Interviewer: Four aspartates in a row stand out on this target, a type II toxin of the RelE/ParE family from Longimicrobium sp., and the third one sits at the heart of the site. The structures and outcomes we discuss are all computed; no experiment has tested any of them. Here are the two chains.
Target: MSKPQLLHFVLLRSFDASAEGLLDDDDLATLQGILNADPRAGRVITGTGGLRKLRVAASGRGKRGGGRVVYLYVEVRSRVFLMAVFPKSEVPDLTPAEYRKLTKLVERLKMEE
Starting binder: MEIDWSEEARRLARKYGVKLRLKSFRSRSGEEIYMASFYEKGKRYIGFADNPKDMFLAIASVLEQ

Co-folded model of the target and the binder:
Amino acid sequence: MSKPQLLHFVLLRSFDASAEGLLDDDDLATLQGILNADPRAGRVITGTGGLRKLRVAASGRGKRGGGRVVYLYVEVRSRVFLMAVFPKSEVPDLTPAEYRKLTKLVERLKMEE
Amino acid sequence: MEIDWSEEARRLARKYGVKLRLKSFRSRSGEEIYMASFYEKGKRYIGFADNPKDMFLAIASVLEQ
């Protein structure tokens, strides 16, 4: 049996902006390992065209100690699009407007793939 | 035979006209992690591996699609 196919991680500008000061490269490598083992580890967000969210913990580096990553897994291309991350806090979720923006982006990403 | 997988990755990046960024770091669990990345059309493509060959294979797979 050949090696398992590696997932291709694509970081959108929205992810890079939200991850600044929250996740470092070690946290990203850990996230990659989790998703390579199971790209469906995150819970599907209904009505978004396949967005998933997954809790991640930053190992003693961040002020908040992790957050929730929003991503899209496109199986046919072995790609994970990292869309956004929010800190572990009482802020519960993205707003409906934020979800609408990401949903439109999901459709564009799927057509480009 | 000793292959310089970083140089192979750079060669492949030149072939496809992308500026490749390579680095390595030691993870909090003590493992050496290799990273390759490049930008294309406003997106950052990133791959991590625990050895240079797998880093090369990951980025090559993206570039050759």
């Amino acid at each position: 049996m050949s090696k398992p196919q590696l997932l291709h991680f694509v970081l959108l500008r929205s992810f890079d902006a939200s991850a600044e000061g929250l996740l470092d490269d070690d946290d990203l490598a850990t996230l990659q390992g989790i998703l390579n083992a199971d790209p469906r580890a995150g819970r599907v967000i209904t009505g978004t065209g396949g967005l998933r969210k997954l809790r991640v913990a930053a190992s003693g580096r961040g002020k908040r100690g992790g957050g929730r990553v929003v991503y899209l897994y496109v199986e046919v291309r072995s790609r994970v699009f990292l869309m956004a991350v929010f800190p572990k806090s009482e802020v519960p979720d993205l707003t409906p407007a934020e979800y609408r923006k990401l949903t439109k982006l999901v459709e564009r990403l799927k057509m480009e793939e | 035979m000793e292959i310089d997988w970083s140089e192979e990755a750079r060669r492949l990046a030149r072939k496809y006209g992308v500026k490749l960024r390579l680095k390595s770091f030691r993870s909090r669990s003590g493992e050496e992690i290799y990273m390759a990345s490049f930008y294309e059309k406003g997106k950052r493509y990133i791959g991590f591996a625990d050895n240079p060959k797998d880093m090369f294979l990951a980025i090559a797979s993206v570039l050759e699609q």
That third aspartate is the target's D26. What meets it?

Designer: The binder's R28, in a loop, forms salt bridges with the target's D24, D26 and D27, and its backbone hydrogen-bonds to D26. Beside it on strand 1, the binder's F25 lies against D25 and D26, while K23 pairs with D25. Strand 3 covers the rest: K43 reaches the target's E112, R44 pairs with D16, and F48 rests on L28, A29 and Q32. Near the binder's end, S61, V62 and Q65 gather around the target's H8.

Interviewer: The first design changes strand 3 twice: K to D at position 43 and I to V at position 46. What happens?

Designer: A predicted gain, so this becomes the incumbent. The contacts don't readily explain it. K43 lies against the target's V10, L12 and L109 and bridges to E112; D43 keeps only V10 and L12. V46 holds the same places as I46, with its backbone paired to F9 and its side chain against L11. Elsewhere, the binder's M35 now touches D25.

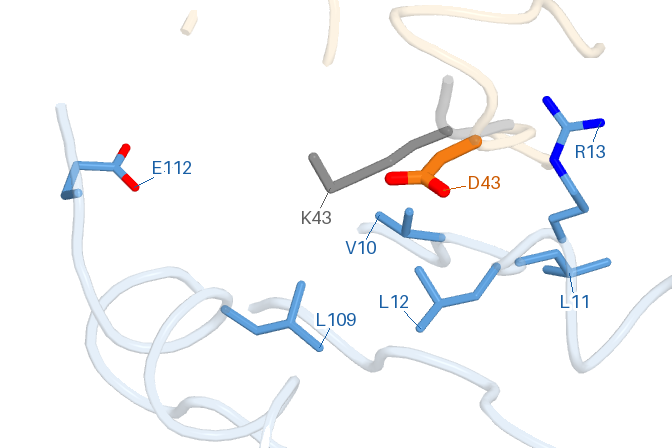
K to D at position 43, with the old side chain gray, the new one orange and the target's residues, including V10, L12 and E112, blue. In every panel, a dashed line is a polar contact in that particular model; a bond that most other predictions lack is treated as absent in the text.

Interviewer: Next come G to Q at position 42, in the loop before strand 3, and F to Y at position 48, further along that strand.

Designer: That brings a large predicted loss, and the incumbent stays. Y48 keeps F48's contacts with the target's D25, L28, A29 and Q32 and even adds a hydrogen bond to D25. Q42 has no lasting contact where G42 grazed R13, and M35 lets go of D25. Those small changes don't account for so large a drop, and the two edits can't be separated.

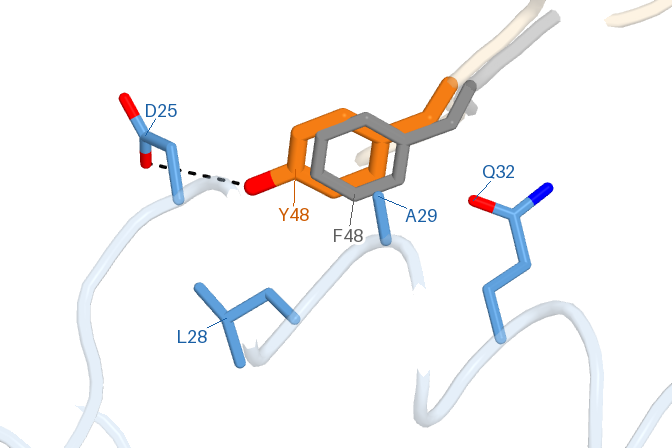
F to Y at position 48, beside the target's D25, L28, A29 and Q32.

Interviewer: Now four edits to the incumbent: D to R at position 43, V to I at position 46, A to K at position 58 and V to D at position 62. The last two are on helix 2.

Designer: The set earns a predicted gain and is carried forward. R43 still lies along the target's V10 and L12, and now bridges to E112; opposite charges probably suit that spot. I46 trades its backbone bond with F9 for one to Q32. D62 hydrogen-bonds to H8, where V62 only rested against it, though S61 gives up its own bond there. K58 makes only slight contact, with L6 and N36. Credit belongs to the group.

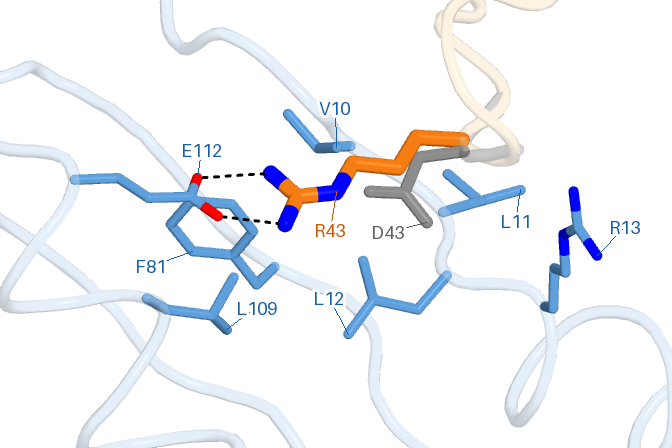
D to R at position 43, near the target's V10, L12, L109 and E112.

Interviewer: What if the loop and strand lose some character: R to Q at position 28, G to P at position 42 and R to V at position 44?

Designer: A large predicted loss; the incumbent holds. The model can't place this variant reliably, so its new contacts can't be read. What is at stake is clear, though. R28 faces the target's D24, D26 and D27, and R44 bridges to D16 while its backbone pairs with L11. Q and V carry no charge to answer those acids, which may be part of the trouble.

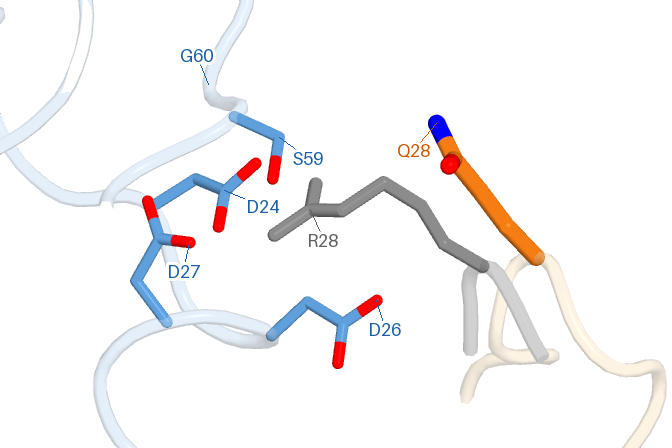
R to Q at position 28, with the variant laid onto the earlier design's pose, near the target's D24, D26, D27 and S59.

Interviewer: Another four: Y to R at position 39 on strand 2, R to F at position 43, F to H at position 48 and D to E at position 62.

Designer: The result is a large predicted loss, and nothing is carried forward. F43 gains the target's L109 but loses the salt bridge with E112. H48 keeps only Q32 of F48's four neighbours. E62 does well on paper, holding H8 and adding a salt bridge with R79. R39, however, sits close to the target's R13, and that like charge is a plausible cost.

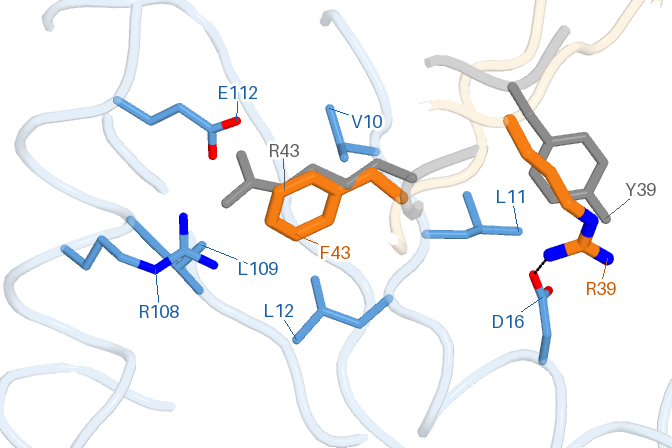
R to F at position 43 and Y to R at position 39, around the target's V10, L12, D16, L109 and E112.

Interviewer: Y to R at position 39 returns, this time with Y to W at position 45 on strand 3.

Designer: Again the predicted loss is large, and the incumbent remains. Before the edits, Y39 grazes the target's D16 and Y45 lies against V10. Afterwards the model offers no trustworthy placement, so the contacts can't say why. Nor can they say which edit matters: a larger aromatic ring at 45 has not been judged on its own here.

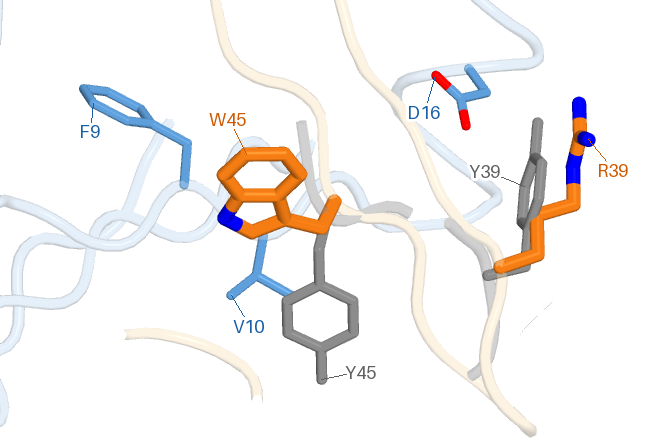
Y to W at position 45 and Y to R at position 39, with the variant laid onto the earlier design's pose, near the target's F9, V10 and D16.

Interviewer: Then the opposite charge: Y to E at position 39 and G to E at position 42, along with F to M at position 48.

Designer: This one is a predicted loss, though not among the large ones, and it isn't kept. E42 does find a partner, a salt bridge with the target's R13. E39 finds none. M48 still touches D25, L28 and A29 but leaves Q32, and the binder's K23, I46 and Q65 each drop a contact. It seems one new charge pair doesn't make up for the losses around it.

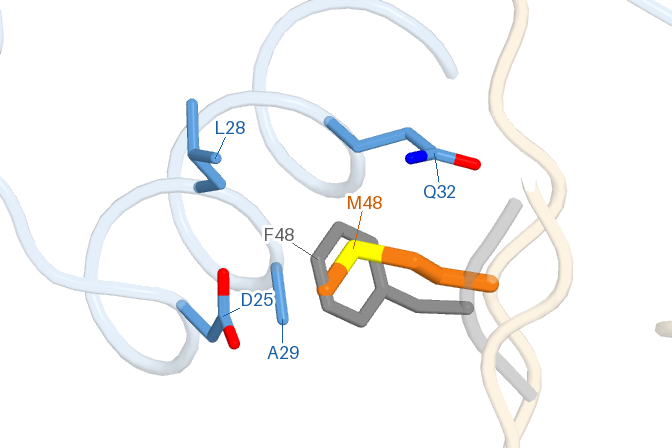
F to M at position 48, beside the target's D25, L28, A29 and Q32.

Interviewer: The next design puts R at position 25 in place of F, Y at position 28 in place of R, Y at position 48 in place of F and Y at position 61 in place of S.

Designer: A large predicted loss follows, so the incumbent is unchanged. R25 forms salt bridges with the target's D25 and D26, but Y28 has no steady contact, and R28's links to D24, D26 and D27 are gone. Charge at 25 apparently doesn't stand in for charge at 28. Y48 keeps only A29 and Q32, while Y61 now lies against H8.

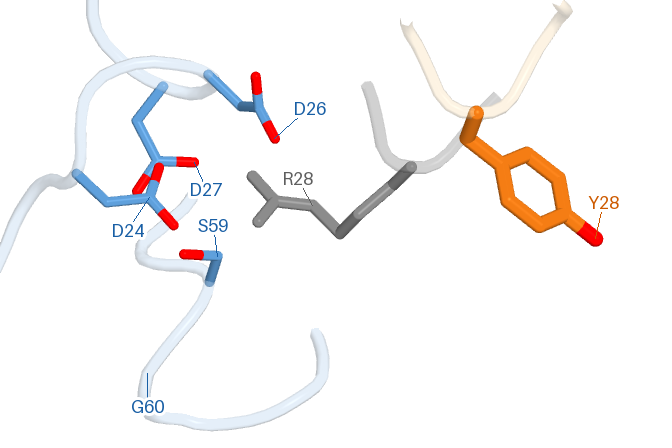
R to Y at position 28, near the target's D24, D26, D27 and S59.

Interviewer: R to W at position 28 comes next, with G to N at position 42, F to L at position 48 and Q to K at position 65, the binder's last residue.

Designer: It is a large predicted loss, and the earlier design stays in place. The variant's pose is unreliable, so only the old contacts are informative. W28 has no charge for the target's aspartates, which probably hurts. Q65 had rested on H8 and hydrogen-bonded to R79, a positive residue that K65 would be poorly matched to. The four edits remain tangled together.

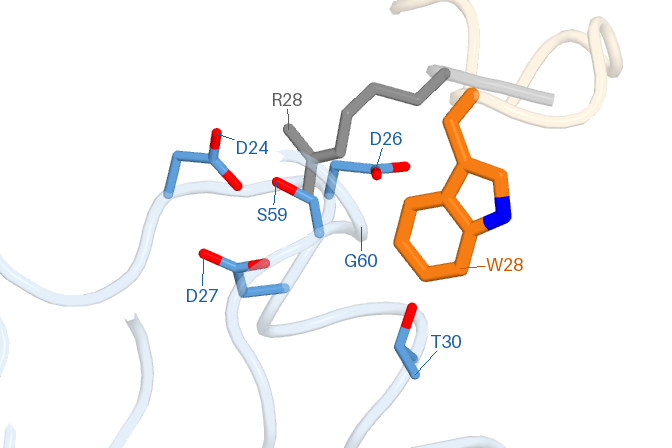
R to W at position 28, near the target's D24, D26, D27 and S59.

Interviewer: A smaller set: I to V at position 46 and F to N at position 48.

Designer: A predicted loss, of moderate weight, leaves the incumbent alone. V46 recovers the backbone pairing with the target's F9 and keeps L11, but gives up the backbone bond to Q32. N48 hydrogen-bonds to Q32 and leaves D25, L28 and A29. Swapping a broad aromatic surface for a small polar group may cost more here than it returns.

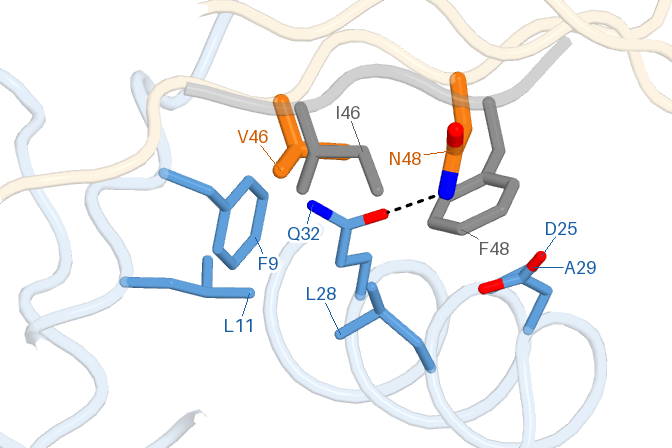
F to N at position 48 and I to V at position 46, around the target's F9, L11, L28, A29 and Q32.

Interviewer: How about R to I at position 43, K to H at position 58, D to H at position 62 and Q to T at position 65?

Designer: The predicted loss is large, and none of the four is kept. I43 stays against the target's V10 and L12 but can't bridge to E112. H62 swaps a hydrogen bond to H8 for contact with H8 and F9, and T65 scarcely reaches R79. H58 does settle against L6. The lost charge at 43 is a likely contributor, though not an isolated one.

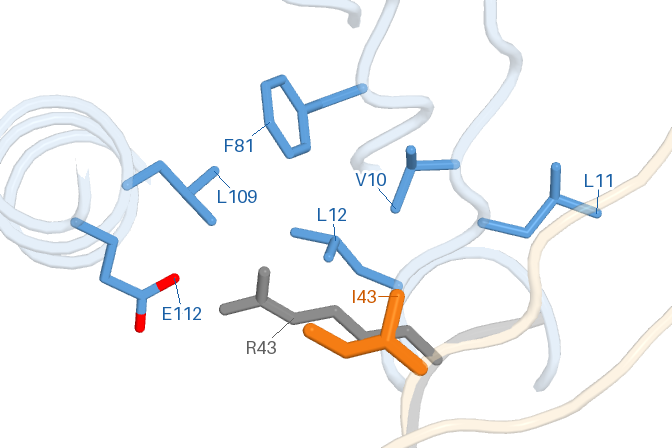
R to I at position 43, near the target's V10, L12, L109 and E112.

Interviewer: The next edits make several side chains greasier: R to M at position 44, Y to F at position 45, K to L at position 58 and S to M at position 61.

Designer: They bring a large predicted loss, so the incumbent carries on. M44 keeps the backbone pairing and side-chain contact with the target's L11, but the salt bridge to D16 disappears, as it must without a charge. F45 still rests on V10. L58 and M61 gain contact with L6 and H8, yet Q65 leaves H8. More greasy contact on helix 2 doesn't rescue the set.

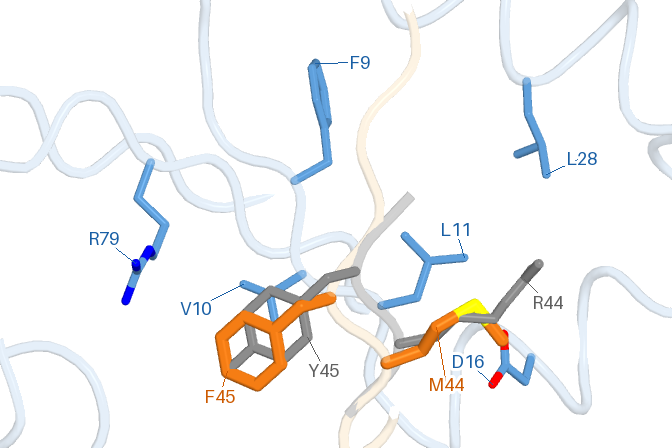
R to M at position 44 and Y to F at position 45, near the target's V10, L11, D16 and R79.

Interviewer: Now F to K at position 25, S to N at position 27 and Q to F at position 65.

Designer: Another large predicted loss; the incumbent survives. K25 pairs with the target's D26 but no longer lies against D25. N27 has no steady partner. F65 only skims R77 and R79, where Q65 had held both H8 and R79. An aromatic ring can't replace Q65's hydrogen bond, which may matter, but the edits arrive together.

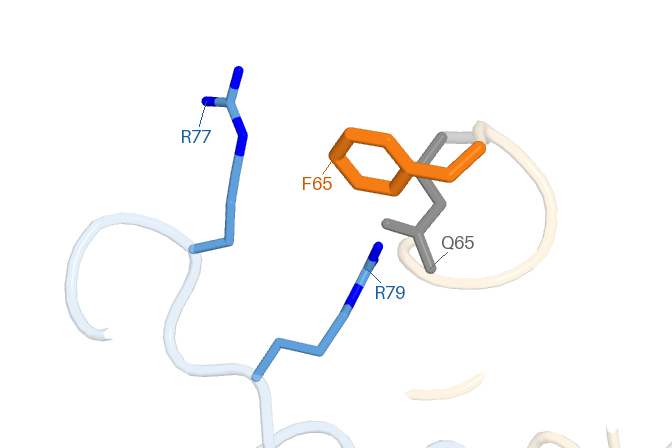
Q to F at position 65, with the old binder laid onto the new pose, near the target's R77 and R79.

Interviewer: Strand 3 again, in three places: Y to W at position 45, I to V at position 46 and F to S at position 48.

Designer: A predicted gain, and a new incumbent. W45 touches the target's H8, V10 and R79, where Y45 met only V10; the larger aromatic surface is a reasonable explanation. V46 pairs with F9 while keeping L11 and the backbone bond to Q32. S48 gives up D25, L28 and A29 for a hydrogen bond to Q32. V46 with N48 lost earlier, so W45 may be what helps, but S48 differs too.

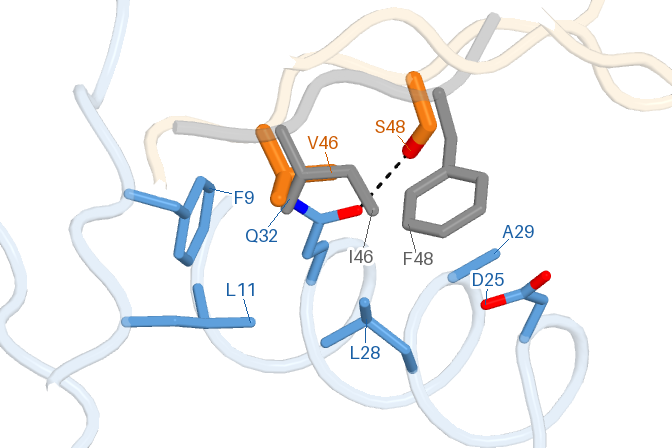
I to V at position 46 and F to S at position 48, around the target's F9, L11, L28, A29 and Q32.

Interviewer: On that incumbent, F to W at position 25, R to Y at position 43 and S to D at position 61.

Designer: The prediction is a large loss, and the incumbent is kept. With no dependable pose, the new contacts stay unknown. The old ones show what is put at risk: F25 against the target's D25 and D26, and R43 bridging to E112. Y43 has no positive charge for that acid, a probable weakness. Whether W25 or D61 adds to the damage can't be told.

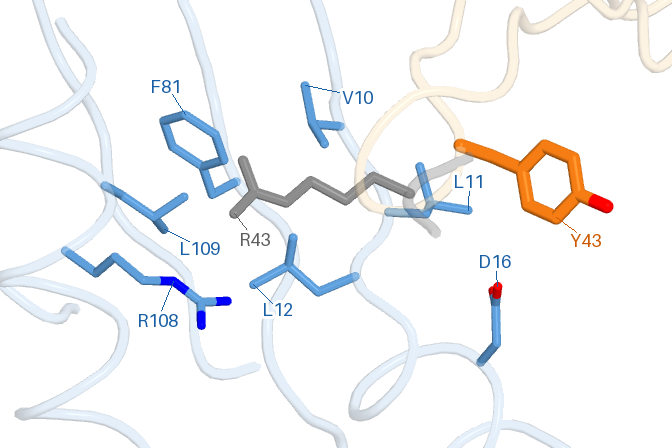
R to Y at position 43, near the target's V10, L12, D16 and L109.

Interviewer: Three leucines and a glycine: F to L at position 25, R to L at position 43, V to L at position 46 and Q to G at position 65.

Designer: Together they give a large predicted loss, and the incumbent stands. L25 keeps the target's D25 but not D26. L43 gains L109 and loses the bridge to E112. L46 adds L28 yet drops its backbone bond to Q32, and G65, with no side chain to offer, leaves H8. The gains are greasy and the losses mostly polar, which seems a poor exchange here.

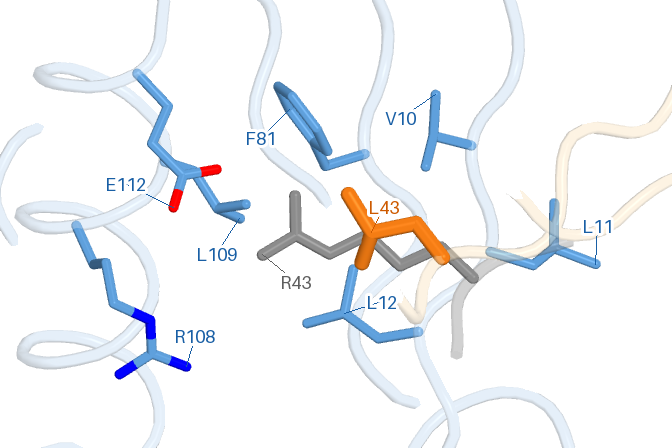
R to L at position 43, near the target's V10, L12, L109 and E112.

Interviewer: Mostly helix 2 this time: L to V at position 57, K to Y at position 58 and S to D at position 61, plus G to L at position 42.

Designer: A large predicted loss, with no change of incumbent. The model doesn't settle on a believable pose. The three helix residues make only light contact with the target beforehand, around L6, H8 and N36, so they explain little. G42's backbone does hydrogen-bond to R13, and a bulky L42 might disturb that, but nothing here isolates it.

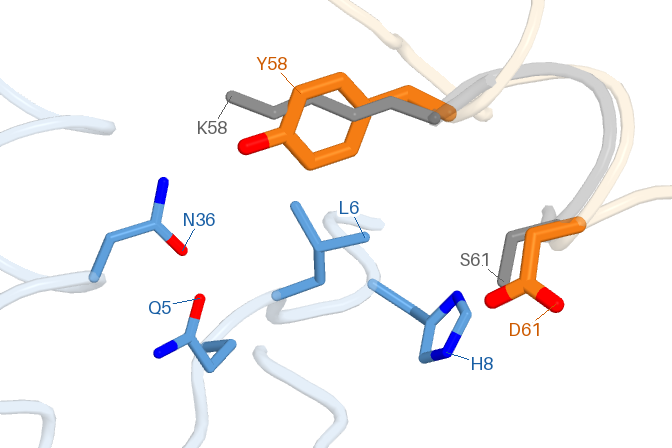
K to Y at position 58 and S to D at position 61, near the target's L6, H8 and N36.

Interviewer: R to Q at position 43, S to D at position 48 and K to E at position 58?

Designer: The outcome is a large predicted loss, so the incumbent stays put. Once more the placement is too uncertain to read. R43 had bridged to the target's E112, and Q43 is polar but uncharged, so it can't do the same. S48 had a hydrogen bond to Q32. The shift towards negative charge may be unwelcome, though which edit weighs most is open.

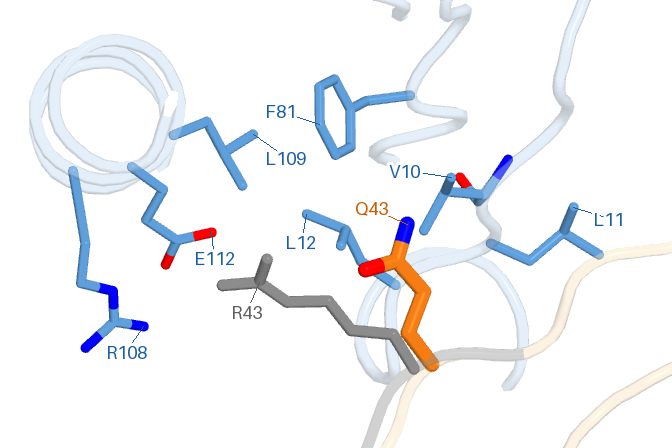
R to Q at position 43, with the variant laid onto the earlier design's pose, near the target's V10, L12, L109 and E112.

Interviewer: And K to Y at position 23, R to K at position 28, R to L at position 43 and D to F at position 62?

Designer: A large predicted loss, and the incumbent is retained. K28 keeps its charge and its bridges to the target's D24 and D26, but loses D27 and the backbone bond to D26. Y23 replaces a salt bridge to D25 with a hydrogen bond, L43 gives up E112, and F62 rests on H8 without bonding to it. W45 also leaves V10. Fewer charge pairs is the simplest reading.

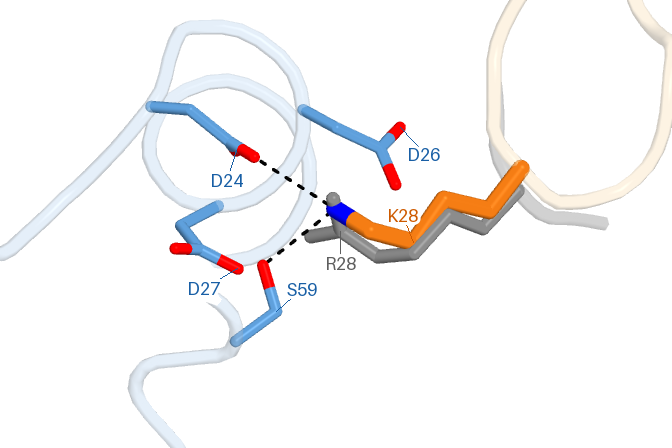
R to K at position 28, near the target's D24, D26, D27 and S59.

Interviewer: So which design ends up on top?

Designer: The one with W45, V46 and S48, which also carries R43, K58 and D62 from earlier. Against the starting design, it shows a large predicted gain.
Final binder: MEIDWSEEARRLARKYGVKLRLKSFRSRSGEEIYMASFYEKGRRWVGSADNPKDMFLKIASDLEQ

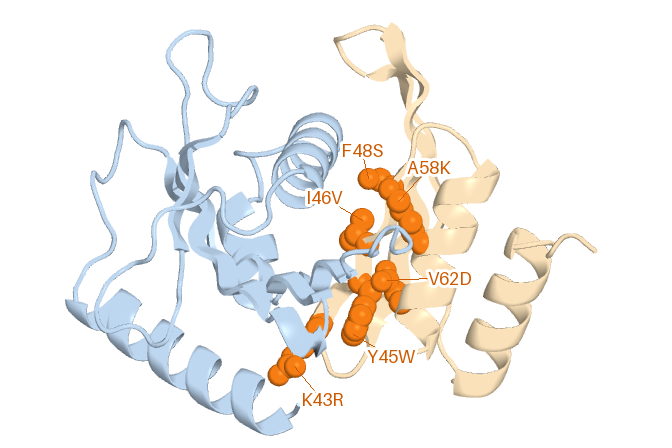
The whole final complex, with the target pale blue, the binder pale orange and the side chains that differ from the start shown as orange spheres.

Interviewer: What does this target want from a binder?

Designer: The predictions favor positive charge opposite its acids. At 28, R spans the target's D24, D26 and D27; Q, Y, W and even K all sit in designs with large losses. At 44, R answers D16, and V and M fare badly. At 43, R suits E112 beside the greasy V10 and L12. D did gain over K there, so charge isn't the whole story, but F, I, L, Y and Q all appear in losing sets. K23 pairs with D25, and its one replacement, Y, loses in company.

Position 25 favors F against D25 and D26; R, K, W and L all come with losses. Position 45 favors a broad aromatic: W is in the final design, though it also lost once beside R39. At 46, V or I can work, while L appears only in a loss. At 48, S is favored alongside W45, even though it touches less than F. Around H8, D62 and Q65 supply hydrogen bonds, and their replacements all come with losses.

As for what to avoid, the predictions disfavor giving up those arginines for greasy or neutral side chains, replacing G42, whose backbone meets R13, or changing Y39 to R or E. Nearly every edit was made in company, so these are leanings for each position, not proofs.